User: The target is a DUF3872 domain-containing protein from Bacteroidales.

Target sequence: MKHMRKISQSIIIIILCTLGIYLNSCKEDETFTVFPTPVWRAEANPDYSVSMTATVVLPANLATYMQPEDQMAAFVGEECRGLAYLVDNIYYLLIKGSPGEQPQISIRYYSSRNQYMYTTDAIITFEADGVYGTTDNPVTLPLSIINK

Starting minibinder: GEDEAEAIKFIIELQQFFRQNRRQIRYIIEEGDEDEVKDEIMELVKEVNDRDFREPILKILQIIGGPGNYRDILKFLDDFEPDALEEFLEFALQ

The two are predicted to dock like this:
């Protein structure tokens, strides 16, 4: 009776530990949409005679996995209005526009590590001569994954 | 490359400087005479402790043929192509 209880408890503990290890090592089946490497270009447009600057950083959970091949760009709808340039973990954007327009800017980030695409949660309105963050006070860009 | 990114960063920082100090800079360049404009801009650069901008600002004022107006400076900075911007900054920062 005592031997049977000790053996049974040990087997139960081993099974629970094995199940816990198995469950913890189970591959996450949910994946997000994978995107091909973007080829974003901000074409010259003579109607875009003014600009807004943006100086932003990735949130910490994305910054940990930054790669040199990562891309970021600013958009109005589907139109690319400026590419981001990375210096010392800060992204710098010159966002072009027309005088007097105030469209919403979305900023997209492509993570080359996993081919995931992210877009801003922030409400960013274009304004001629606008300043969205600075080198001394960059904006931590709130980003949500695009999963289509 | 890395040189292009550094050039873009520097131009954006110049634009941040002009835009954050817009009222003072506009007054200096549009109300001052040519000699006073250079001295007053350099005083403002010293006040904000932004020594890296002295030579680029003097070069911009030289290229546009004097103080001009505030919008001409911003348009000059906005109109650079990445390659031309890199060449300008190499010249200005020597």
């Amino acid at each position: 009776m005592k031997h049977m209880r000790k053996i049974s408890q040990s087997i139960i503990i081993i099974i629970l530990c094995t199940l816990g290890i198995y469950l913890n090592s189970c591959k996450e089946d949910e994946t997000f949409t994978v995107f091909p490497t973007p080829v974003w270009r901000a074409e010259a447009n003579p109607d875009y005679s003014v600009s807004m600057t943006a100086t932003v950083v990735l949130p910490a959970n994305l910054a940990t996995y930054m790669q040199p091949e990562d891309q970021m760009a600013a958009f109005v709808g589907e139109e690319c209005r400026g590419l981001a340039y990375l210096v010392d973990n800060i992204y710098y954007l010159l966002i072009k526009g027309s005088p007097g327009e105030q469209p919403q800017i979305s900023i997209r980030y492509y993570s080359s590590r996993n081919q995931y695409m992210y877009t801003t949660d922030a409400i960013i309105t274009f304004e001629a001569d606008g300043v969205y963050g600075t080198t001394d006070n960059p904006v931590t860009l709130p980003l949500s994954i695009i999963n289509k | 490359g890395e040189d292009e990114a550094e050039a873009i960063k520097f131009i954006i920082e110049l634009q941040q400087f002009f835009r954050q100090n817009r009222r003072q800079i506009r007054y200096i360049i549009e109300e001052g005479d040519e000699d006073e404009v250079k001295d007053e801009i350099m005083e403002l650069v010293k006040e904000v402790n932004d020594r890296d901008f002295r030579e680029p600002i003097l070069k911009i004022l030289q290229i546009i043929g004097g103080p001009g107006n505030y919008r001409d400076i911003l348009k000059f900075l906005d109109d650079f192509e990445p390659d031309a911007l890199e060449e300008f900054l190499e010249f200005a920062l020597q």

Expert: All structures and effects on binding described here come from computational prediction, not laboratory measurement.

User: What does Glu13→Tyr + Gln20→Tyr do to the binder?

Expert: The calculation strongly disfavors it, and the starting design stays. Glu13 hydrogen-bonds to the target's Thr135, while Gln20 only grazes Thr134. With the tyrosines, no reliable pose emerges. Bulky rings may fit poorly beside this target loop, though either could be responsible.

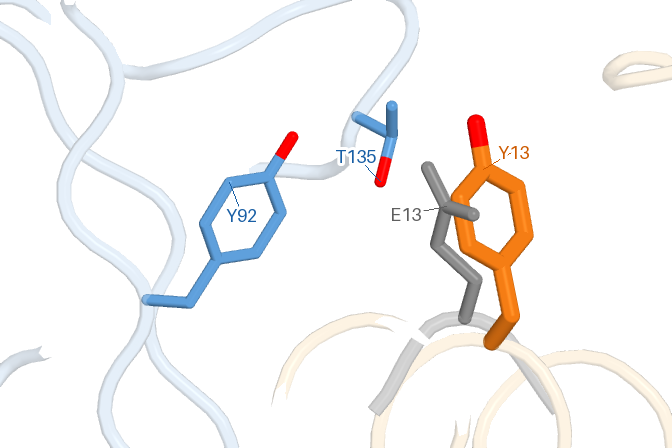
Glu13→Tyr near the target's Tyr92 and Thr135, with the old side chain gray, the new one orange and target residues blue. Only one of the repeated predictions is pictured each time, with dashes for its possible hydrogen bonds; the text follows the consensus of the predictions, so the two can differ.

User: And Ile12→Met + Asp78→Glu?

Expert: This too is heavily disfavored, with no dependable placement. Ile12 rests on the target's Thr53, Tyr92, Leu93 and Leu94, and Asp78 hydrogen-bonds to Ser51 and, through its backbone, Lys96. Both replacements keep the general chemistry but reach farther, so shape may be the problem.

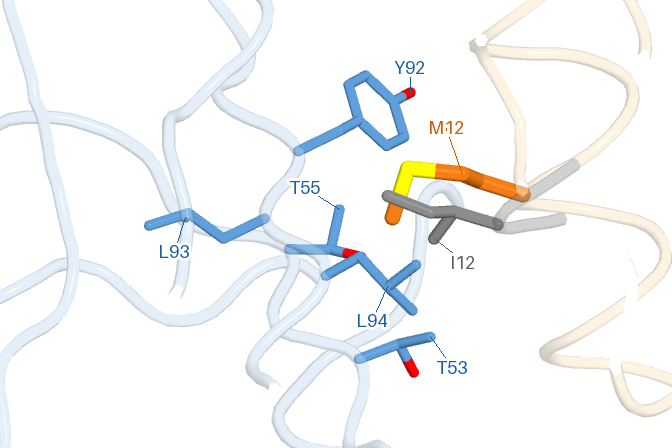
Ile12→Met beside the target's Thr53, Tyr92 and Leu94.

User: How about Ala5→Val + Glu13→Lys + Gln16→Arg + Leu74→Ile?

Expert: The calculation disfavors it by a wide margin and cannot settle on a pose. Originally, Ala5 lies against the target's Tyr85, Glu13 and Gln16 hydrogen-bond to Thr135 and Thr55, and Leu74 brushes Asp129. Long, positive side chains might disrupt those bonds, but no mutation is isolated.

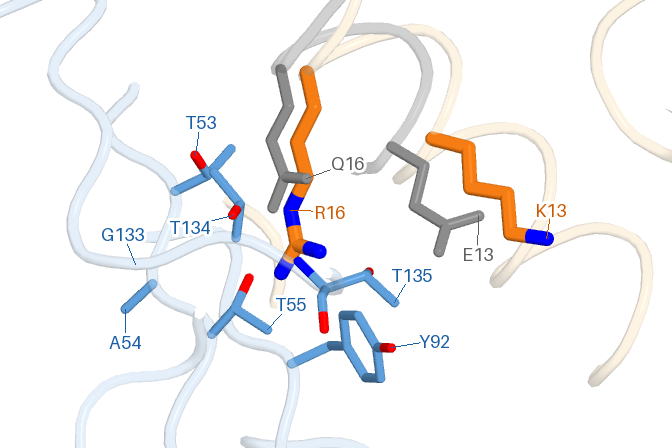
Gln16→Arg + Glu13→Lys laid onto the earlier pose, near the target's Thr55, Thr134 and Thr135.

User: What about Gln16→Asn + Ile29→Val + Phe80→Gly?

Expert: It is neither favored nor disfavored, so the starting design remains. The shorter Asn16 hydrogen-bonds to the target's Thr53 instead of Thr55 and leans on Val131 instead of Thr134, apparently an even trade. Position 29 stays off the interface, and Gly80 only skims Leu94.

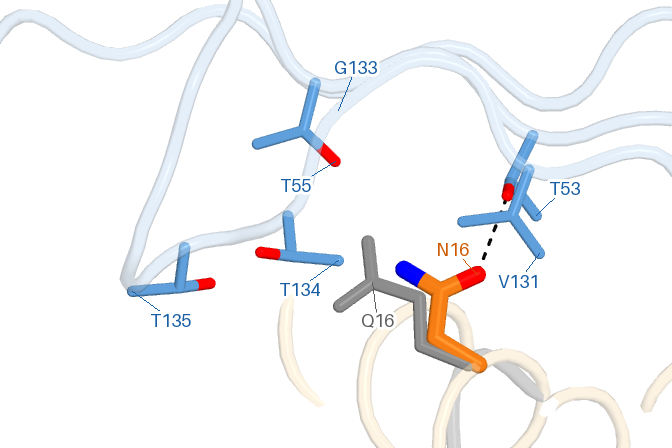
Gln16→Asn among the target's Thr53, Thr55, Val131 and Thr134.

User: Next is Ile8→Met + Gln15→Leu + Ile57→Leu + Asp83→Ala.

Expert: The calculation favors this candidate, which becomes the working design. Flexible Met8 keeps the contact with the target's Tyr85 and also reaches Leu94. Leu15 sits on Thr53 as glutamine did, but offers a nonpolar surface. Better hydrophobic packing plausibly outweighs the loss of binder Asp78's backbone bond to Lys96. Positions 57 and 83 make no lasting contact.

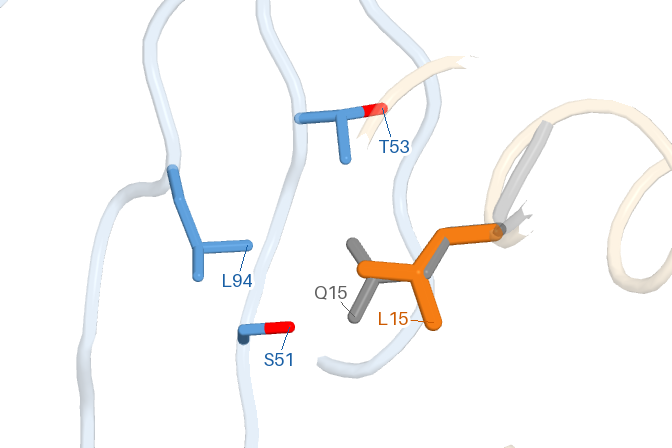
Gln15→Leu near the target's Ser51, Thr53 and Leu94.

User: From there, Lys9→Trp + Gln16→Ser?

Expert: That pair is sharply disfavored, leaving the pose uncertain. Lys9 lies along the target's Val87 and Tyr92, while Gln16 hydrogen-bonds to Thr55 and the Gly133 backbone. Tryptophan may be too broad for its site, or serine too short to reach a partner.

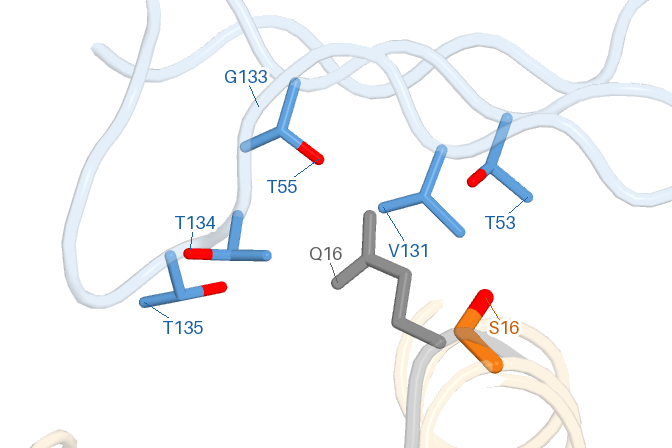
Gln16→Ser laid onto the earlier pose, near the target's Thr55, Val131 and Gly133.

User: How does Glu4→Gly + Ala5→Asp + Lys9→Arg + Arg19→Thr fare?

Expert: It is strongly disfavored by the calculation, with no trustworthy pose. The original residues 4, 5 and 9 cover the target's Tyr85, Val87 and Tyr92. Arg19 hydrogen-bonds to Ser51 and forms a salt bridge with Asp129, a charge pairing threonine cannot supply. Glycine may also loosen the helix.

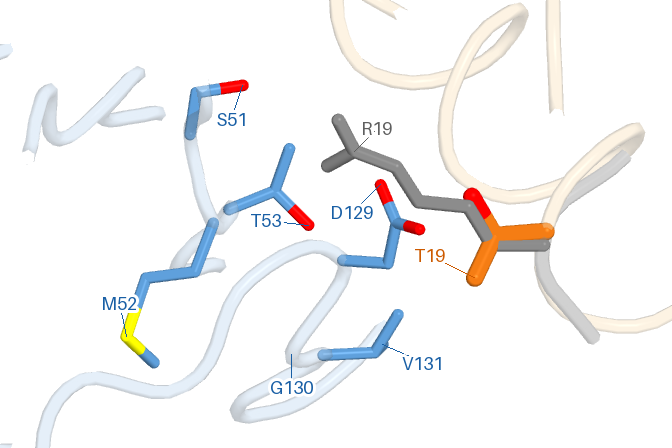
Arg19→Thr near the target's Ser51, Asp129 and Val131.

User: And Ile12→Val + Gln16→Asn + Arg22→Lys + Val45→Ala?

Expert: Favored by the calculation, this becomes the working design. Val12 keeps the target's Thr53 and Tyr92 but gives up Leu93 and Leu94, and Asn16 again bonds to Thr53. Lys22 preserves the salt bridge to Asp129, Ala45 is off the interface, and binder Phe80 now meets Val50. Shorter side chains may seat the helix better, though Asn16 brought no gain in its earlier combination.

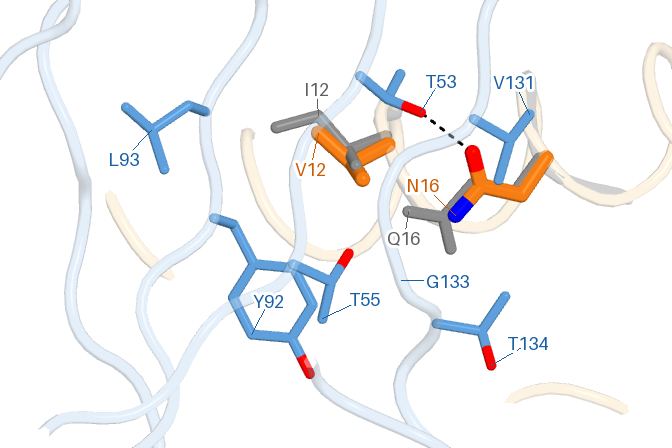
Gln16→Asn + Ile12→Val beside the target's Thr53, Tyr92 and Val131.

User: What happens with Glu4→Lys + Glu6→Ala + Lys22→Phe + Asn49→Leu?

Expert: The calculation disfavors it. The pose shifts, and Lys4 still touches the target's Tyr85 but lacks glutamate's hydrogen bond. Ala6 hardly reaches Val87, Phe22 loses the Asp129 salt bridge, and Leu49 leaves Asp136. These losses probably outweigh a new contact between binder Met8 and Tyr92.

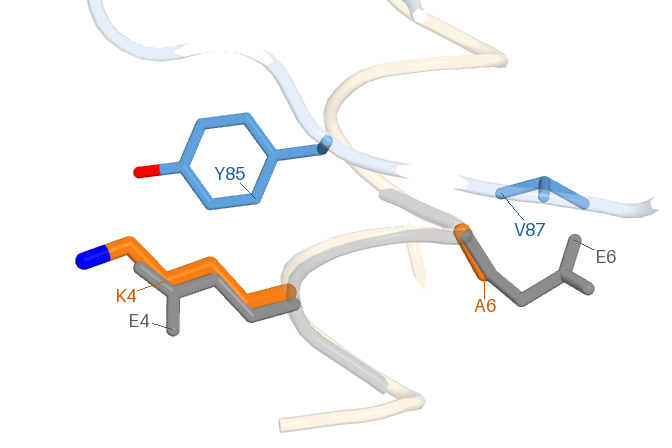
Glu4→Lys + Glu6→Ala near the target's Tyr85 and Val87.

User: Consider Val12→Trp + Asn16→Gln + Phe80→His.

Expert: This is heavily disfavored, and no convincing complex forms. Val12 and Asn16 normally meet the target's Thr53, and Phe80 covers Val50 and Ser51. Since glutamine at 16 was tolerated earlier, crowding by Trp12 is a likelier cause, although His80 may contribute.

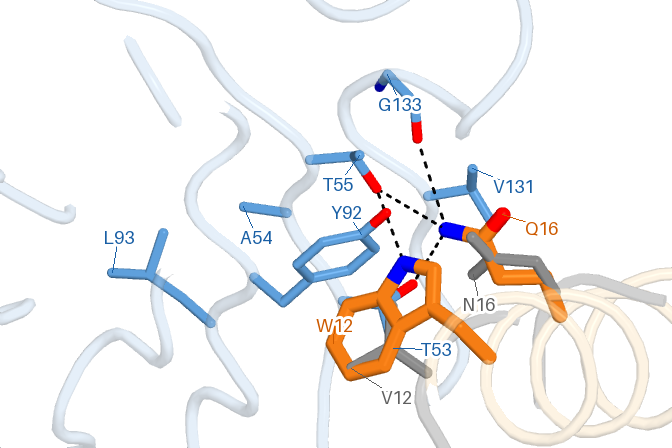
Val12→Trp + Asn16→Gln near the target's Thr53, Tyr92 and Val131.

User: What of Val12→Gln + Asn16→His?

Expert: Again the calculation strongly disfavors the candidate and finds no reliable pose. Glutamine would put a polar amide where valine packs on the target's Thr53 and Tyr92, and histidine's ring may not reproduce asparagine's hydrogen bond to Thr53.

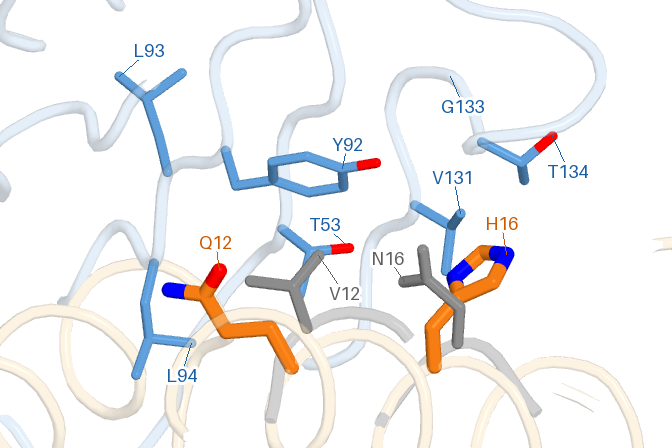
Val12→Gln + Asn16→His laid onto the earlier pose, near the target's Thr53, Tyr92 and Val131.

User: And Met8→Tyr + Arg19→Asn + Gln20→Thr?

Expert: It is disfavored by the calculation. Tyr8 retains the target's Tyr85 but loses Leu94. Asn19 still touches Asp129, without the salt bridge or the Ser51 hydrogen bonds, and Thr20 scarcely reaches Val131. Binder Phe80 also leaves Val50, so the interface thins in several places.

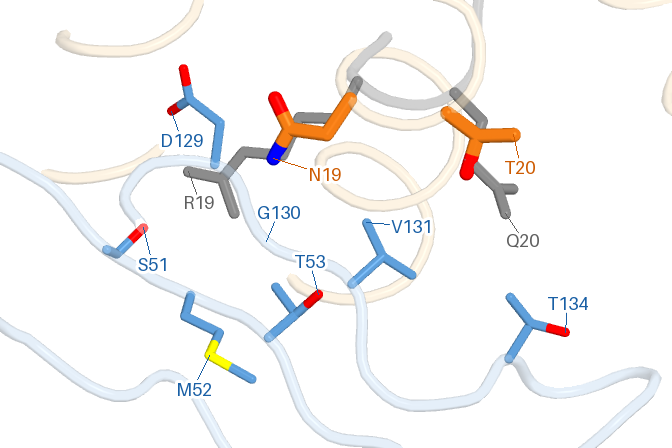
Arg19→Asn + Gln20→Thr near the target's Ser51, Asp129 and Val131.

User: How about Glu6→Tyr + Leu15→Ile + Asn16→Pro + Leu85→Gln?

Expert: The calculation disfavors this by a large margin. In a shifted pose, Pro16 loses the hydrogen bond to the target's Thr53, Ile15 slips off that residue, and Tyr6 only brushes Val87. Binder Glu4 and Arg19 also lose hydrogen bonds, while Gln85 stays off the interface. Proline lacks a backbone NH and may distort the main binding helix.

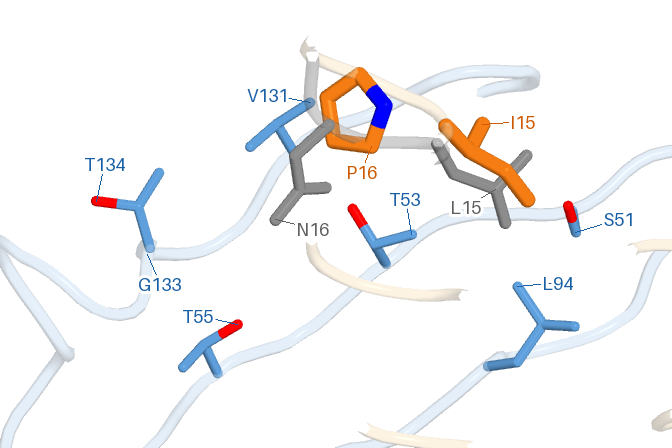
Asn16→Pro + Leu15→Ile near the target's Thr53, Leu94 and Val131.

User: What does Gln20→Leu + Asp78→Leu + Phe80→Gly give?

Expert: The calculation is essentially indifferent, so the working design stands. Leu20 keeps contact with the target's Val131, and Leu78 removes a negative charge near Asp129. Gly80 gives up Val50 and Ser51, but binder Pro82 reaches Ser51, Glu86 pairs with Lys96, and Met8 meets Tyr92. Gains and losses seem to cancel.

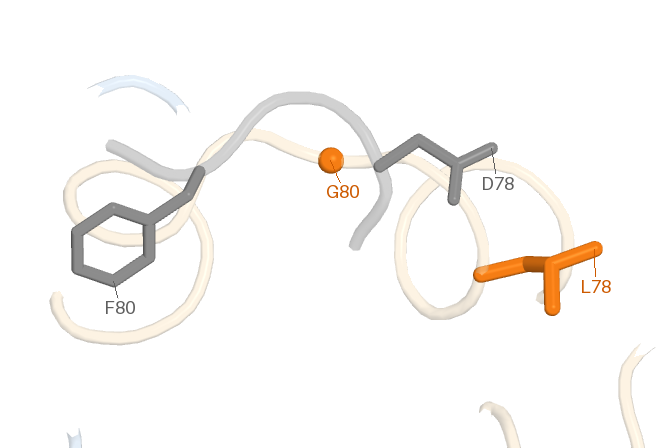
Phe80→Gly + Asp78→Leu, with the old binder laid onto the new pose and no target residue close enough to draw.

User: And Leu61→Ile + Phe80→Gly + Pro82→Ser?

Expert: This set is favored and carried forward as the working design. Unlike proline, Ser82 engages the target, packing on Val50 and Ser51 and hydrogen-bonding to Asp129 and the Ser51 backbone. Binder Ala83 gains a backbone bond to Ser49, and Glu86 bonds to Ser51. Gly80 hardly touches the target and brought no gain in earlier combinations, so it may simply make room for serine. Ile61 makes no steady contact.

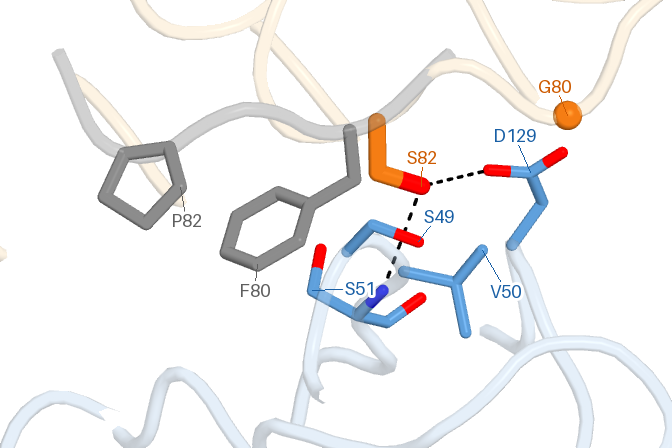
Phe80→Gly + Pro82→Ser near the target's Ser49, Val50, Ser51 and Asp129, with the old binder laid onto the new pose.

User: Now Gln20→Leu + Glu81→Asn?

Expert: The calculation favors the pair, making it the working design. Leu20 gives the target's Val131 a nonpolar partner, while Asn81, like glutamate, just grazes Ser49. Binder Met8 gains Tyr92 as Glu86 leaves Leu94. Better packing or the removed charge could help, but Leu20 appeared earlier in a neutral candidate, so the credit is uncertain.

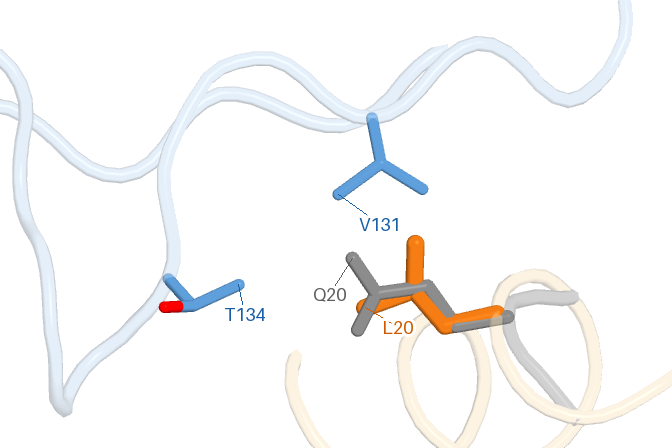
Gln20→Leu beside the target's Val131 and Thr134.

User: What about Ala5→Lys + Glu13→Gln + Arg19→Glu + Ala83→Gly?

Expert: That candidate is disfavored. Lys5 and Gln13 maintain the contacts with the target's Tyr85 and Thr135. Glu19, however, loses the Ser51 bonds and sets a negative charge beside Asp129, probably turning attraction into repulsion. Gly83 also forfeits the backbone bond to Ser49.

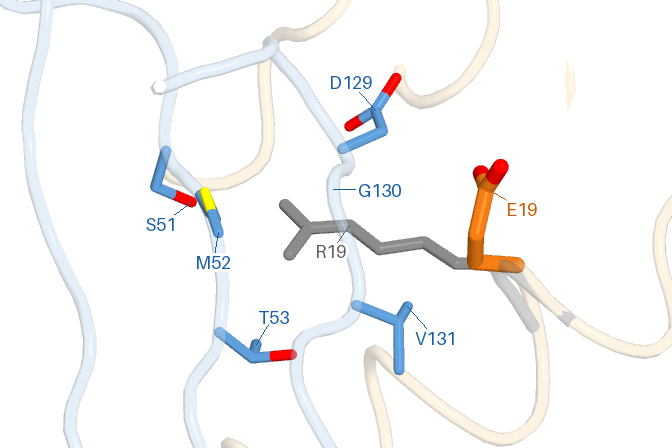
Arg19→Glu near the target's Ser51, Asp129 and Val131.

User: And Ile41→Leu + Lys59→Asn + Asp78→Leu?

Expert: The calculation disfavors it. None of these positions steadily touches the target before or after, so their contacts do not explain the result. Binder Ser82 loses its bond to the target's Ser51 backbone, perhaps through an indirect change in the fold.

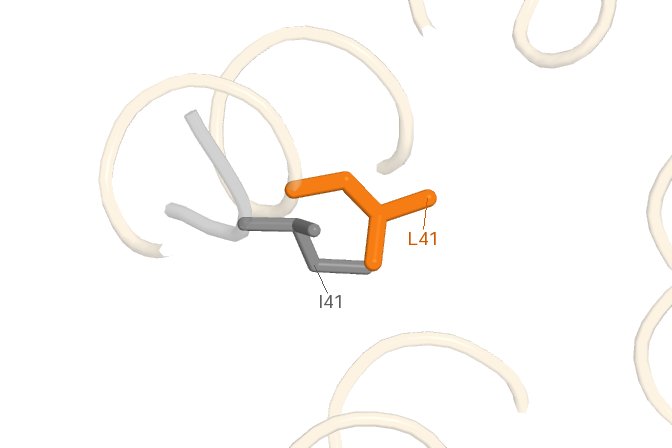
Ile41→Leu, with no target residue close enough to draw.

User: Which design comes out best overall?

Expert: The working design reached with Gln20→Leu + Glu81→Asn. It is strongly favored over the start, and its predicted interface is confident.

Final sequence: GEDEAEAMKFIVELLNFFRLNKRQIRYIIEEGDEDEVKDEIMELAKEVNDRDFREPLLKIIQIIGGPGNYRDILKFLDDGNSAALEEFLEFALQ

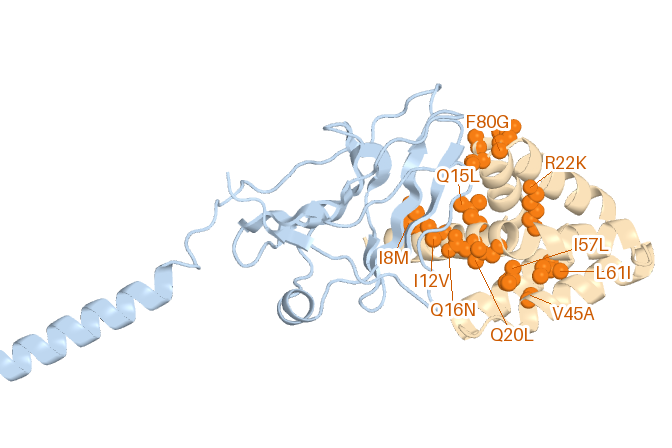
The final complex, with the target pale blue, the binder pale orange and side chains differing from the start as orange spheres.

User: What does this target want from a binder?

Expert: The predictions favor a first helix lying across the target's strands. Glu4, Ala5, Glu6, flexible Met8 and Lys9 cover the target's Tyr85, Val87, Tyr92 and Leu94. Around its Thr53, they favor a compact, branched hydrophobic residue at binder position 12, leucine at 15 and a hydrogen-bonding amide at 16.

Arg19 supplies both reach and positive charge for the target's Ser51 and Asp129, while Leu20 covers Val131 and Glu13 bonds to Thr135. A second patch uses binder Ser82, Ala83 and Glu86, alongside small Gly80, to make polar contacts with the target's Ser49, Ser51, Asp129 and Lys96.

The predictions argue against long or bulky residues at 12, proline within the first helix, and replacing Arg19, particularly with an acid. Because the mutations came in groups, these preferences for individual positions remain inferences.